Researcher: A phenylalanine on one of the target's helices faces our 92-residue minibinder. The target is a bacterial polymerase nucleotidyl transferase domain-containing protein.

Target sequence: MYKLCRVDIEQSGKIYEQLRELANLLKSEHKVNKVYLYGSFARGDFNEGSDIDLIIVGEFQGKMPQRIKKIFDLTSLPVEPLVYTEAEFEQMKQRPFLKQVLATAKEL

Starting binder: MKEFSVLMPLMIDPENEEGRELLEKLEKAKTPKEKLEVIKEFAKKRGLEAPVKLFLDDEGYFEYVRFKFKGNVEDRPKQLEKLEDIFDKEEQ

The two are predicted to dock like this:
């Protein structure tokens, strides 16, 4: 006889596992060196409508919108990616926005 | 109705006429509020829905702009095409 068991499924735990899988895919198949998580998901205070804030650093061609489109093709998660080359990242991390968000970012 | 956002560094292609006009208007705008209105007008012309949020450096220059779109997650690449032509390449 089938017995109903209530299992506490940590929705946030599953999302972080999916993000780790995405980061691993990016590093293994898409010439990505680093993936950072920042914002509410890095802090753990996200809500249902929150975007997943990512910084992706690797070998990329073309304009930022084109790079972001490639990320959108790889995941259905509600990510908000910033996609940099290594050179761009080194330059931009000195500026106010990245300097602030990287202080509490988590590397995936 | 779902919303998604795209955060963009402000790297406008100077060879694009509309992008150049945007940069000129942003340079003439003296306050963050005026700059926001310039970006809102640009977004409206491109069929983008508000709100738009600006991230400025300590000197008041643009650093990043967040654009918001309404639609399904699957439509994200197509919606992003509305902005694609005005941005410069980031590699040299």
């Amino acid at each position: 006889m089938y017995k109903l068991c209530r299992v506490d499924i940590e929705q946030s735990g599953k999302i972080y596992e999916q993000l780790r899988e995405l980061a691993n895919l990016l590093k293994s198949e898409h010439k990505v060196n680093k993936v950072y998580l920042y914002g509410s998901f890095a802090r753990g205070d996200f809500n249902e409508g929150s975007d997943i804030d990512l910084i992706i650093v690797g070998e990329f061609q073309g304009k930022m919108p084109q790079r972001i489109k490639k990320i959108f093709d790889l995941t259905s998660l509600p990510v908000e990616p910033l996609v940099y080359t290594e050179a761009e990242f080194e330059q931009m991390k000195q500026r106010p926005f990245l300097k602030q968000v990287l202080a509490t970012a988590k590397e995936l | 109705m779902k919303e998604f956002s795209v955060l963009m560094p402000l790297m406008i292609d100077p060879e694009n006429e509309e992008g150049r006009e945007l940069l000129e208007k942003l340079e003439k705008a003296k306050t963050p509020k005026e700059k926001l209105e310039v970006i809102k007008e640009f977004a409206k012309k491109r069929g983008l829905e508000a709100p738009v949020k600006l991230f400025l450096d300590d000197e008041g220059y643009f650093e990043y702009v967040r654009f918001k779109f309404k639609g399904n997650v699957e439509d994200r690449p197509k919606q992003l095409e509305k902005l694609e032509d005005i941005f410069d390449k980031e590699e040299q």

Modeller: Every structure and binding outcome here is computed from a modelled interface, not measured. Each trial is compared with the working design, the best so far.

Researcher: Does p.Leu7Asn with p.Leu80Tyr improve binding?

Modeller: No, the prediction is roughly neutral. On the binder's first strand, Asn7 gives up most of leucine's packing against target Glu80, Leu82 and Phe97. On its third helix, Tyr80 loses target Lys69 but hydrogen-bonds to target Glu80, possibly compensating. Neither is kept.

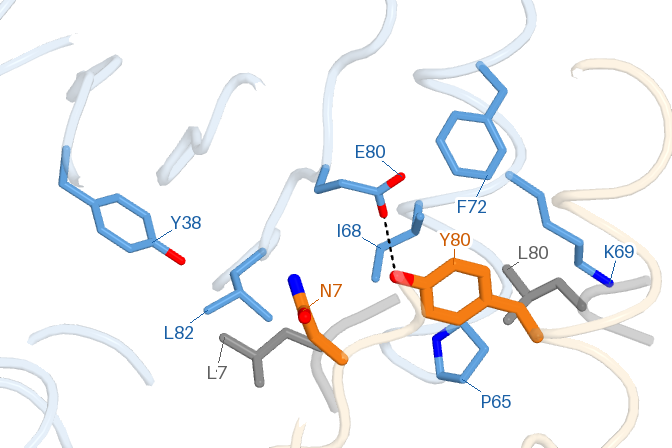
The p.Leu7Asn and p.Leu80Tyr changes near target Phe72, Glu80 and Leu82, with old side chains gray, new ones orange and target residues blue. Only one of the repeated predictions is pictured each time, with dashes for its possible hydrogen bonds; the text counts only contacts that most of the models share.

Researcher: Say what p.Phe87Leu with p.Glu91Tyr does to the interaction.

Modeller: Nothing notable; the modelled interaction holds. Leu87, on the third helix, preserves the contacts with target Lys63 and Pro65. Tyr91, in the tail, lies against target Met64, Tyr84 and Glu88, whereas glutamate hardly reached the surface. Neither is kept.

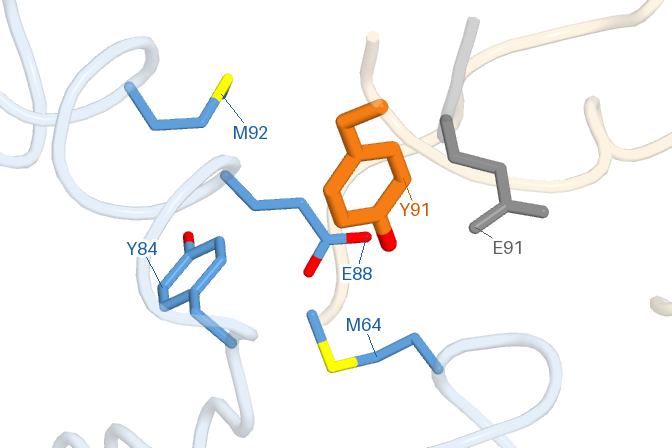
The p.Glu91Tyr change beside target Met64, Tyr84 and Glu88.

Researcher: Say we introduce p.Lys89Pro and p.Glu91Leu. Gain, loss, or no real change?

Modeller: A predicted gain, and both enter the working design. The old charged residues only grazed the target. Now Pro89 rests against target Lys63 and Met64, and Leu91 against Glu88, Gln91 and Met92. Nonpolar packing may help, though neither change is isolated.

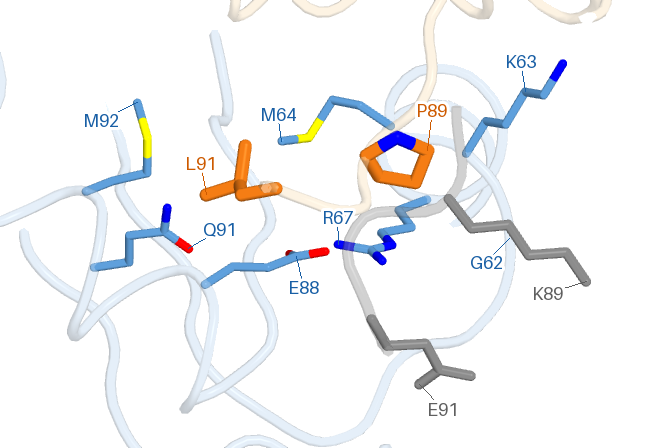
The p.Lys89Pro and p.Glu91Leu changes near target Lys63, Met64, Glu88 and Met92.

Researcher: What would you expect from p.Leu83Phe, p.Glu84Ala and p.Glu90Leu?

Modeller: Much stronger predicted binding, so all three third-helix changes are kept. Phe83 stays on target Pro65. Ala84 trades a salt bridge with target Lys69 for contact with Pro65, while Leu90 finds no stable partner. Better nonpolar cover of the proline ring may contribute, but the credit belongs to the set.

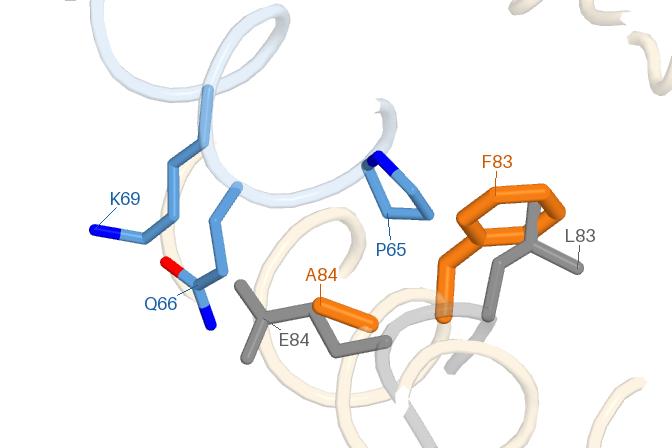
The p.Leu83Phe and p.Glu84Ala changes beside target Pro65, Gln66 and Lys69.

Researcher: Is p.Leu7Phe with p.Met8Ser good or bad news?

Modeller: Bad: predicted binding suffers greatly, and both are dropped. Leu7 covered target Leu82 and Phe97, and Met8 covered Met64 and Pro65. The variant cannot be placed reliably, so crowding by phenylalanine and lost packing from serine are only guesses.

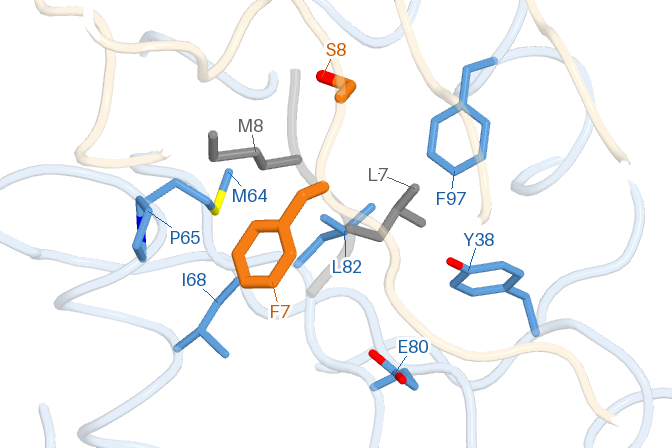
The p.Leu7Phe and p.Met8Ser changes with target Met64, Pro65, Leu82 and Phe97.

Researcher: Does p.Phe55Tyr with p.Gln92Met improve binding?

Modeller: No, it is predicted to be far worse, and neither stays. Tyr55 on the second strand reaches target Phe97, and the binder's terminal Met92 reaches target Glu88, where the old residues made little contact. However, the binder shifts, and its Phe4 and Leu80 leave the target's helical phenylalanine, Phe72.

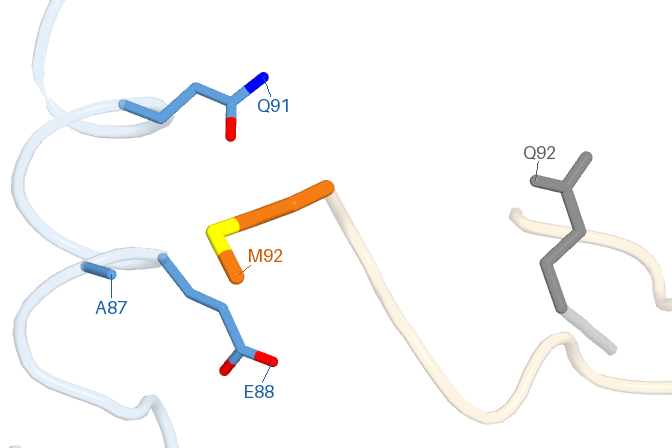
The p.Gln92Met change near target Ala87, Glu88 and Gln91.

Researcher: What do p.Leu7Lys and p.Asp57Tyr do to the interaction?

Modeller: They loosen it sharply in the model and are discarded. Lys7 forms salt bridges with target Asp53 and Glu80 but loses Phe97. In a binder loop, Tyr57 forfeits aspartate's salt bridge to target Arg95 and its contact with Pro96. The new charge pairs apparently cannot repay those losses.

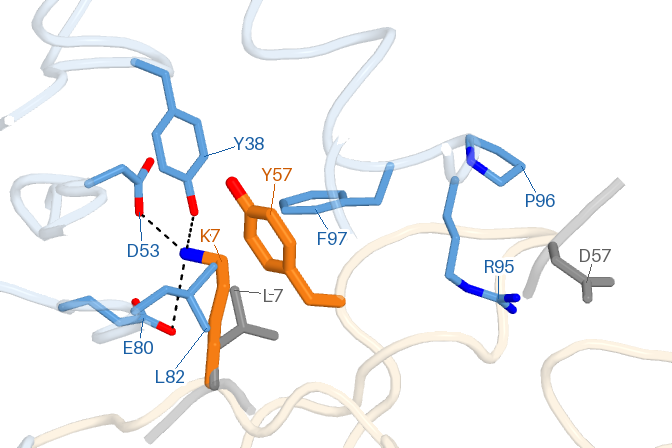
The p.Leu7Lys and p.Asp57Tyr changes with target Asp53, Glu80, Arg95 and Phe97.

Researcher: Suppose we make p.Leu7Ile and p.Asp88Glu. Gain, loss, or neither?

Modeller: No real change is predicted, so the working design stands. Isoleucine, also aliphatic, meets the same target residues as leucine. On the third helix, the longer Glu88 gives up target Pro65 but hydrogen-bonds to the backbone of Lys63 and Gln66.

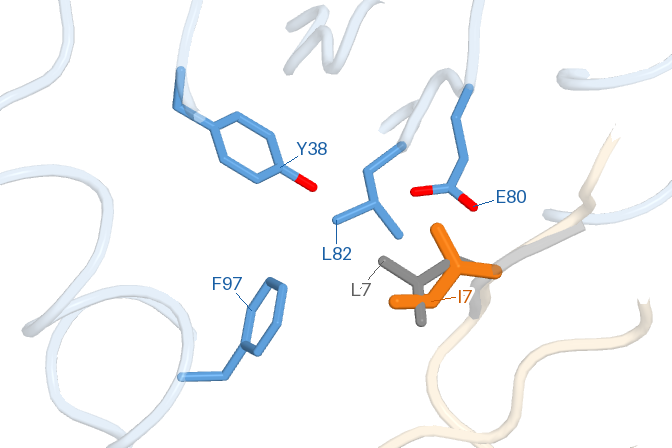
The p.Leu7Ile change beside target Glu80, Leu82 and Phe97.

Researcher: What would you expect p.Tyr61Glu and p.Leu90Glu to do, if anything?

Modeller: Weaken binding greatly, by the prediction; both are rejected. Binder loop position 61 has no lasting target contact either way, and Glu90 merely brushes target Glu88. Elsewhere, binder Phe4 and Phe83 lose their packing. Added negative charge may matter, but direct contacts explain little.

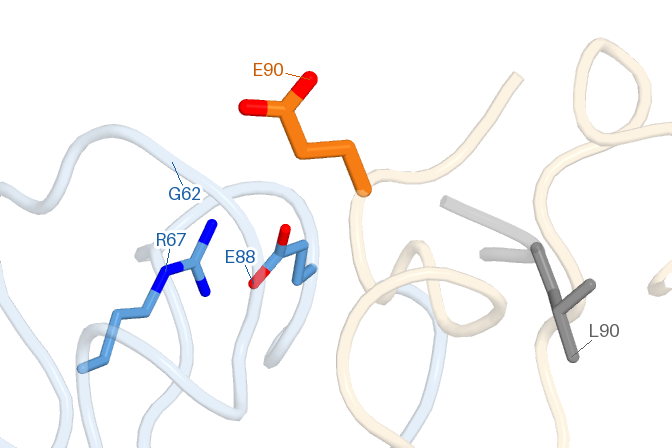
The p.Leu90Glu change near target Gly62, Arg67 and Glu88.

Researcher: What's the news on p.Leu36Met with p.Arg76Leu?

Modeller: Modelled binding suffers badly, so neither stays. Position 36, on the binder's second helix, does not engage the target. Leu76 on the third helix touches target Phe72 as arginine did, but the binder moves and its Leu80 loses target Lys69 and Phe72.

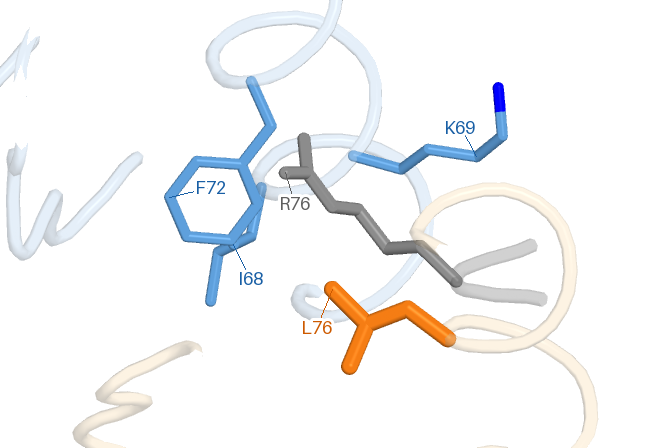
The p.Arg76Leu change beside target Ile68, Lys69 and Phe72.

Researcher: Do p.Ile12Pro, p.Arg76Leu and p.Asp88Gly improve binding?

Modeller: No, they make predicted binding far worse and are dropped. Loop position 12 remains out of contact, Leu76 retains target Phe72, and Gly88 loses aspartate's packing against target Lys63 and Pro65. The binder shifts again, and its Asp57 no longer pairs with target Arg95.

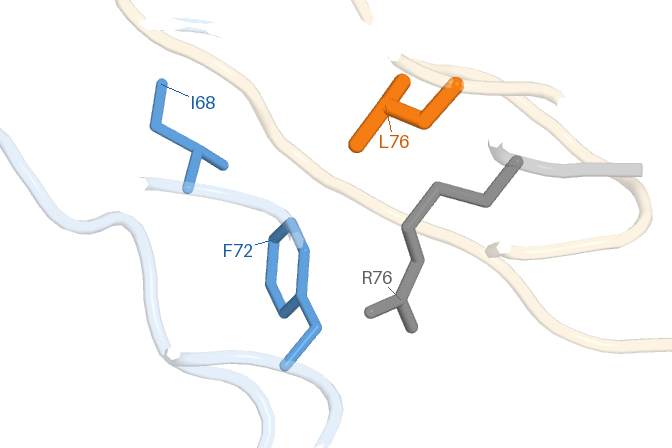
The p.Arg76Leu change with target Ile68 and Phe72.

Researcher: Say what p.Leu48Ile with p.Pro77Gly does.

Modeller: It tightens the modelled interaction, and both join the working design. Loop position 48 has no stable target contact, and position 77 only skims the surface before and after. Nearby, binder Val73 gains target Ser76, and binder Arg76 bonds to the backbone of target Leu77. Removing proline may let the third helix settle, though that is an inference.

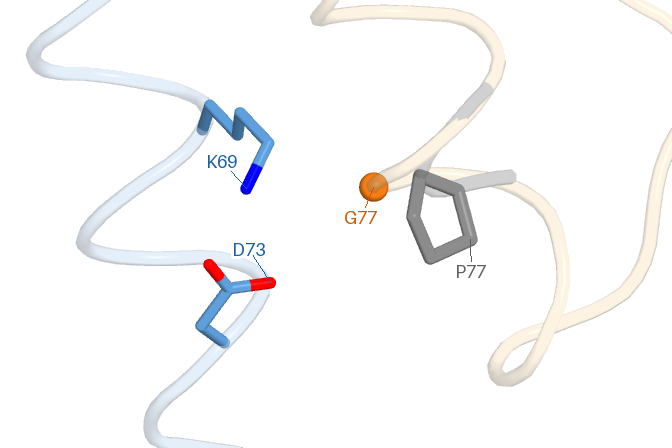
The p.Pro77Gly change near target Lys69 and Asp73.

Researcher: Say we introduce p.Asn16Thr and p.Gly71Val. Gain, loss, or no real change?

Modeller: A large predicted loss; neither is kept. Neither loop position engages the target, before or after, yet binder Ala84 loses target Pro65 and binder Asp88 loses Gln66. Valine might strain a turn suited to glycine, but the contacts leave the cause open.

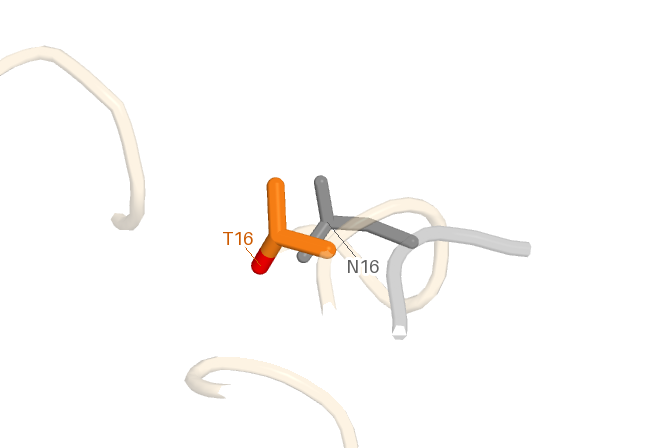
The p.Asn16Thr change, with no target residue close enough to draw.

Researcher: What should p.Ala84Ile and p.Leu91Met do to binding strength?

Modeller: They are expected to weaken it, so both are left out. Ile84 adds target Gln66 and Lys69 to alanine's Pro65 contact. Met91 keeps the packing that leucine now has against target Lys63 and Pro65, adding a backbone hydrogen bond. But binder Arg76 loses its bonds to target Thr75 and Leu77, which may outweigh those additions.

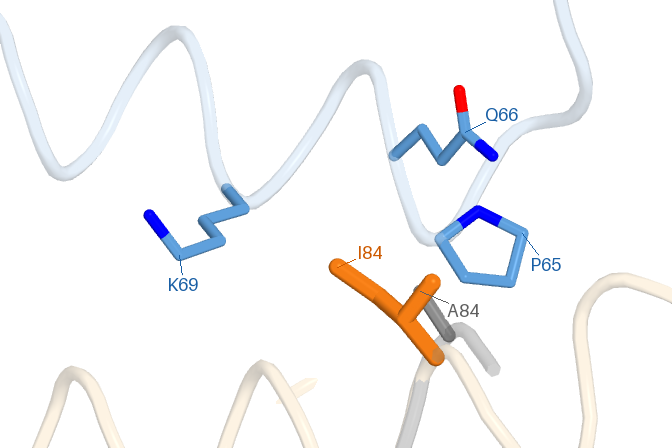
The p.Ala84Ile change beside target Pro65, Gln66 and Lys69.

Researcher: Are p.Phe4Tyr, p.Glu18Ala and p.Arg76Leu good or bad news?

Modeller: Bad: computed binding falls steeply, and none stays. Tyr4 on the first strand still meets target Phe72, and position 18 on the first helix remains uninvolved. Leu76 also keeps Phe72, but cannot donate arginine's hydrogen bonds to the backbone of target Phe72, Thr75 and Leu77. The binder shifts once more.

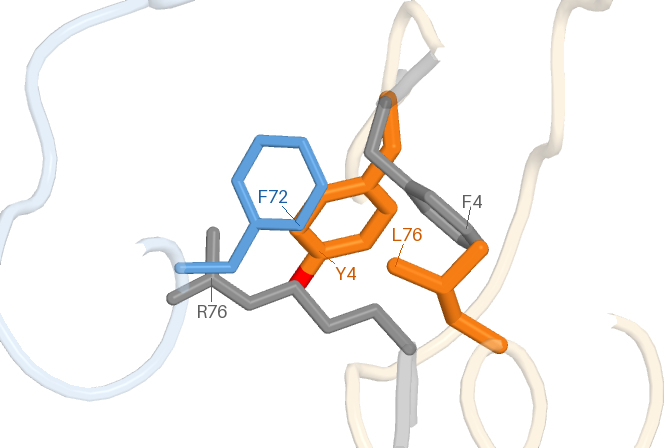
The p.Phe4Tyr and p.Arg76Leu changes around target Phe72.

Researcher: Do p.Glu63Tyr, p.Tyr64Gly and p.Ala84Arg improve binding?

Modeller: No, the prediction is far worse, and they are rejected. On the third strand, Glu63 paired with target Arg95, while Tyr64 lay against target Leu82, Met92 and Phe97 and hydrogen-bonded to Tyr84. Ala84 sat on target Pro65. Losing that charge and ring plausibly hurts, but no trustworthy arrangement emerges to show the new contacts.

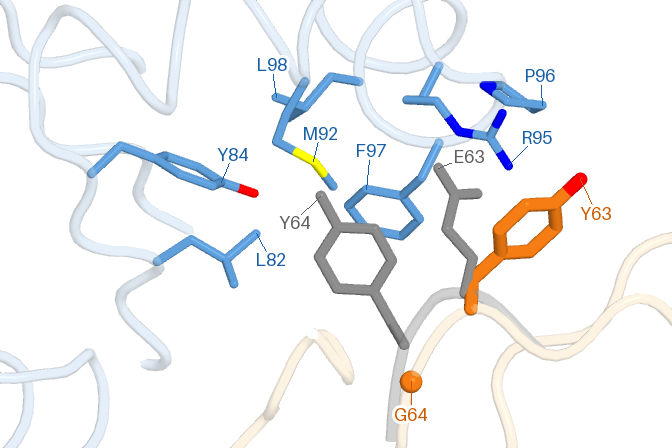
The p.Glu63Tyr and p.Tyr64Gly changes with target Leu82, Tyr84, Arg95 and Phe97.

Researcher: Which design is best overall?

Modeller: The one carrying p.Leu48Ile, p.Pro77Gly, p.Leu83Phe, p.Glu84Ala, p.Lys89Pro, p.Glu90Leu and p.Glu91Leu. Its interface is confidently modelled, and it is predicted to bind far better than the start.

Final binder: MKEFSVLMPLMIDPENEEGRELLEKLEKAKTPKEKLEVIKEFAKKRGIEAPVKLFLDDEGYFEYVRFKFKGNVEDRGKQLEKFADIFDPLLQ

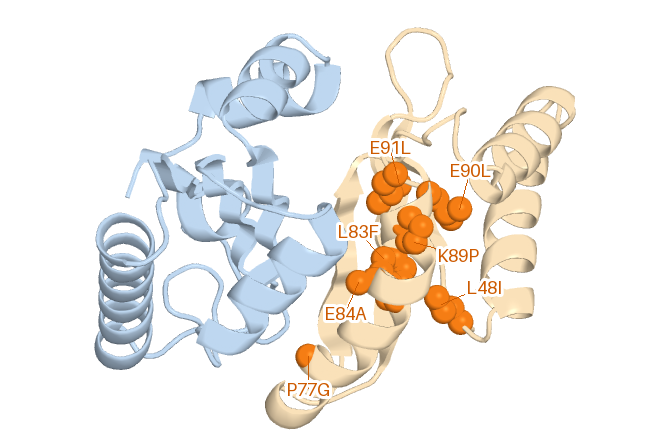
The final complex, with the target pale blue, the binder pale orange and side chains that differ from the start as orange spheres.

Researcher: What does this target want from a binder?

Modeller: The predictions favor nonpolar cover of three patches: binder Phe4 and Leu80 on target Phe72; Met8, Phe83, a small Ala84 and Leu91 around target Pro65; and Tyr64 with leucine or isoleucine at position 7 on target Leu82 and Phe97. Around these, they favor acidic binder residues 57 and 63 facing target Arg95, binder Arg66 facing target Glu80, and binder Arg76 bonding to the target backbone.

Because changes come in groups, the warnings are inferences. The predictions disfavor leucine at binder position 76, where every such variant shifts and fares far worse. They also argue against phenylalanine or lysine at 7, removing the acids or Tyr64, replacing Gly71 with valine, and adding contacts at the expense of established ones.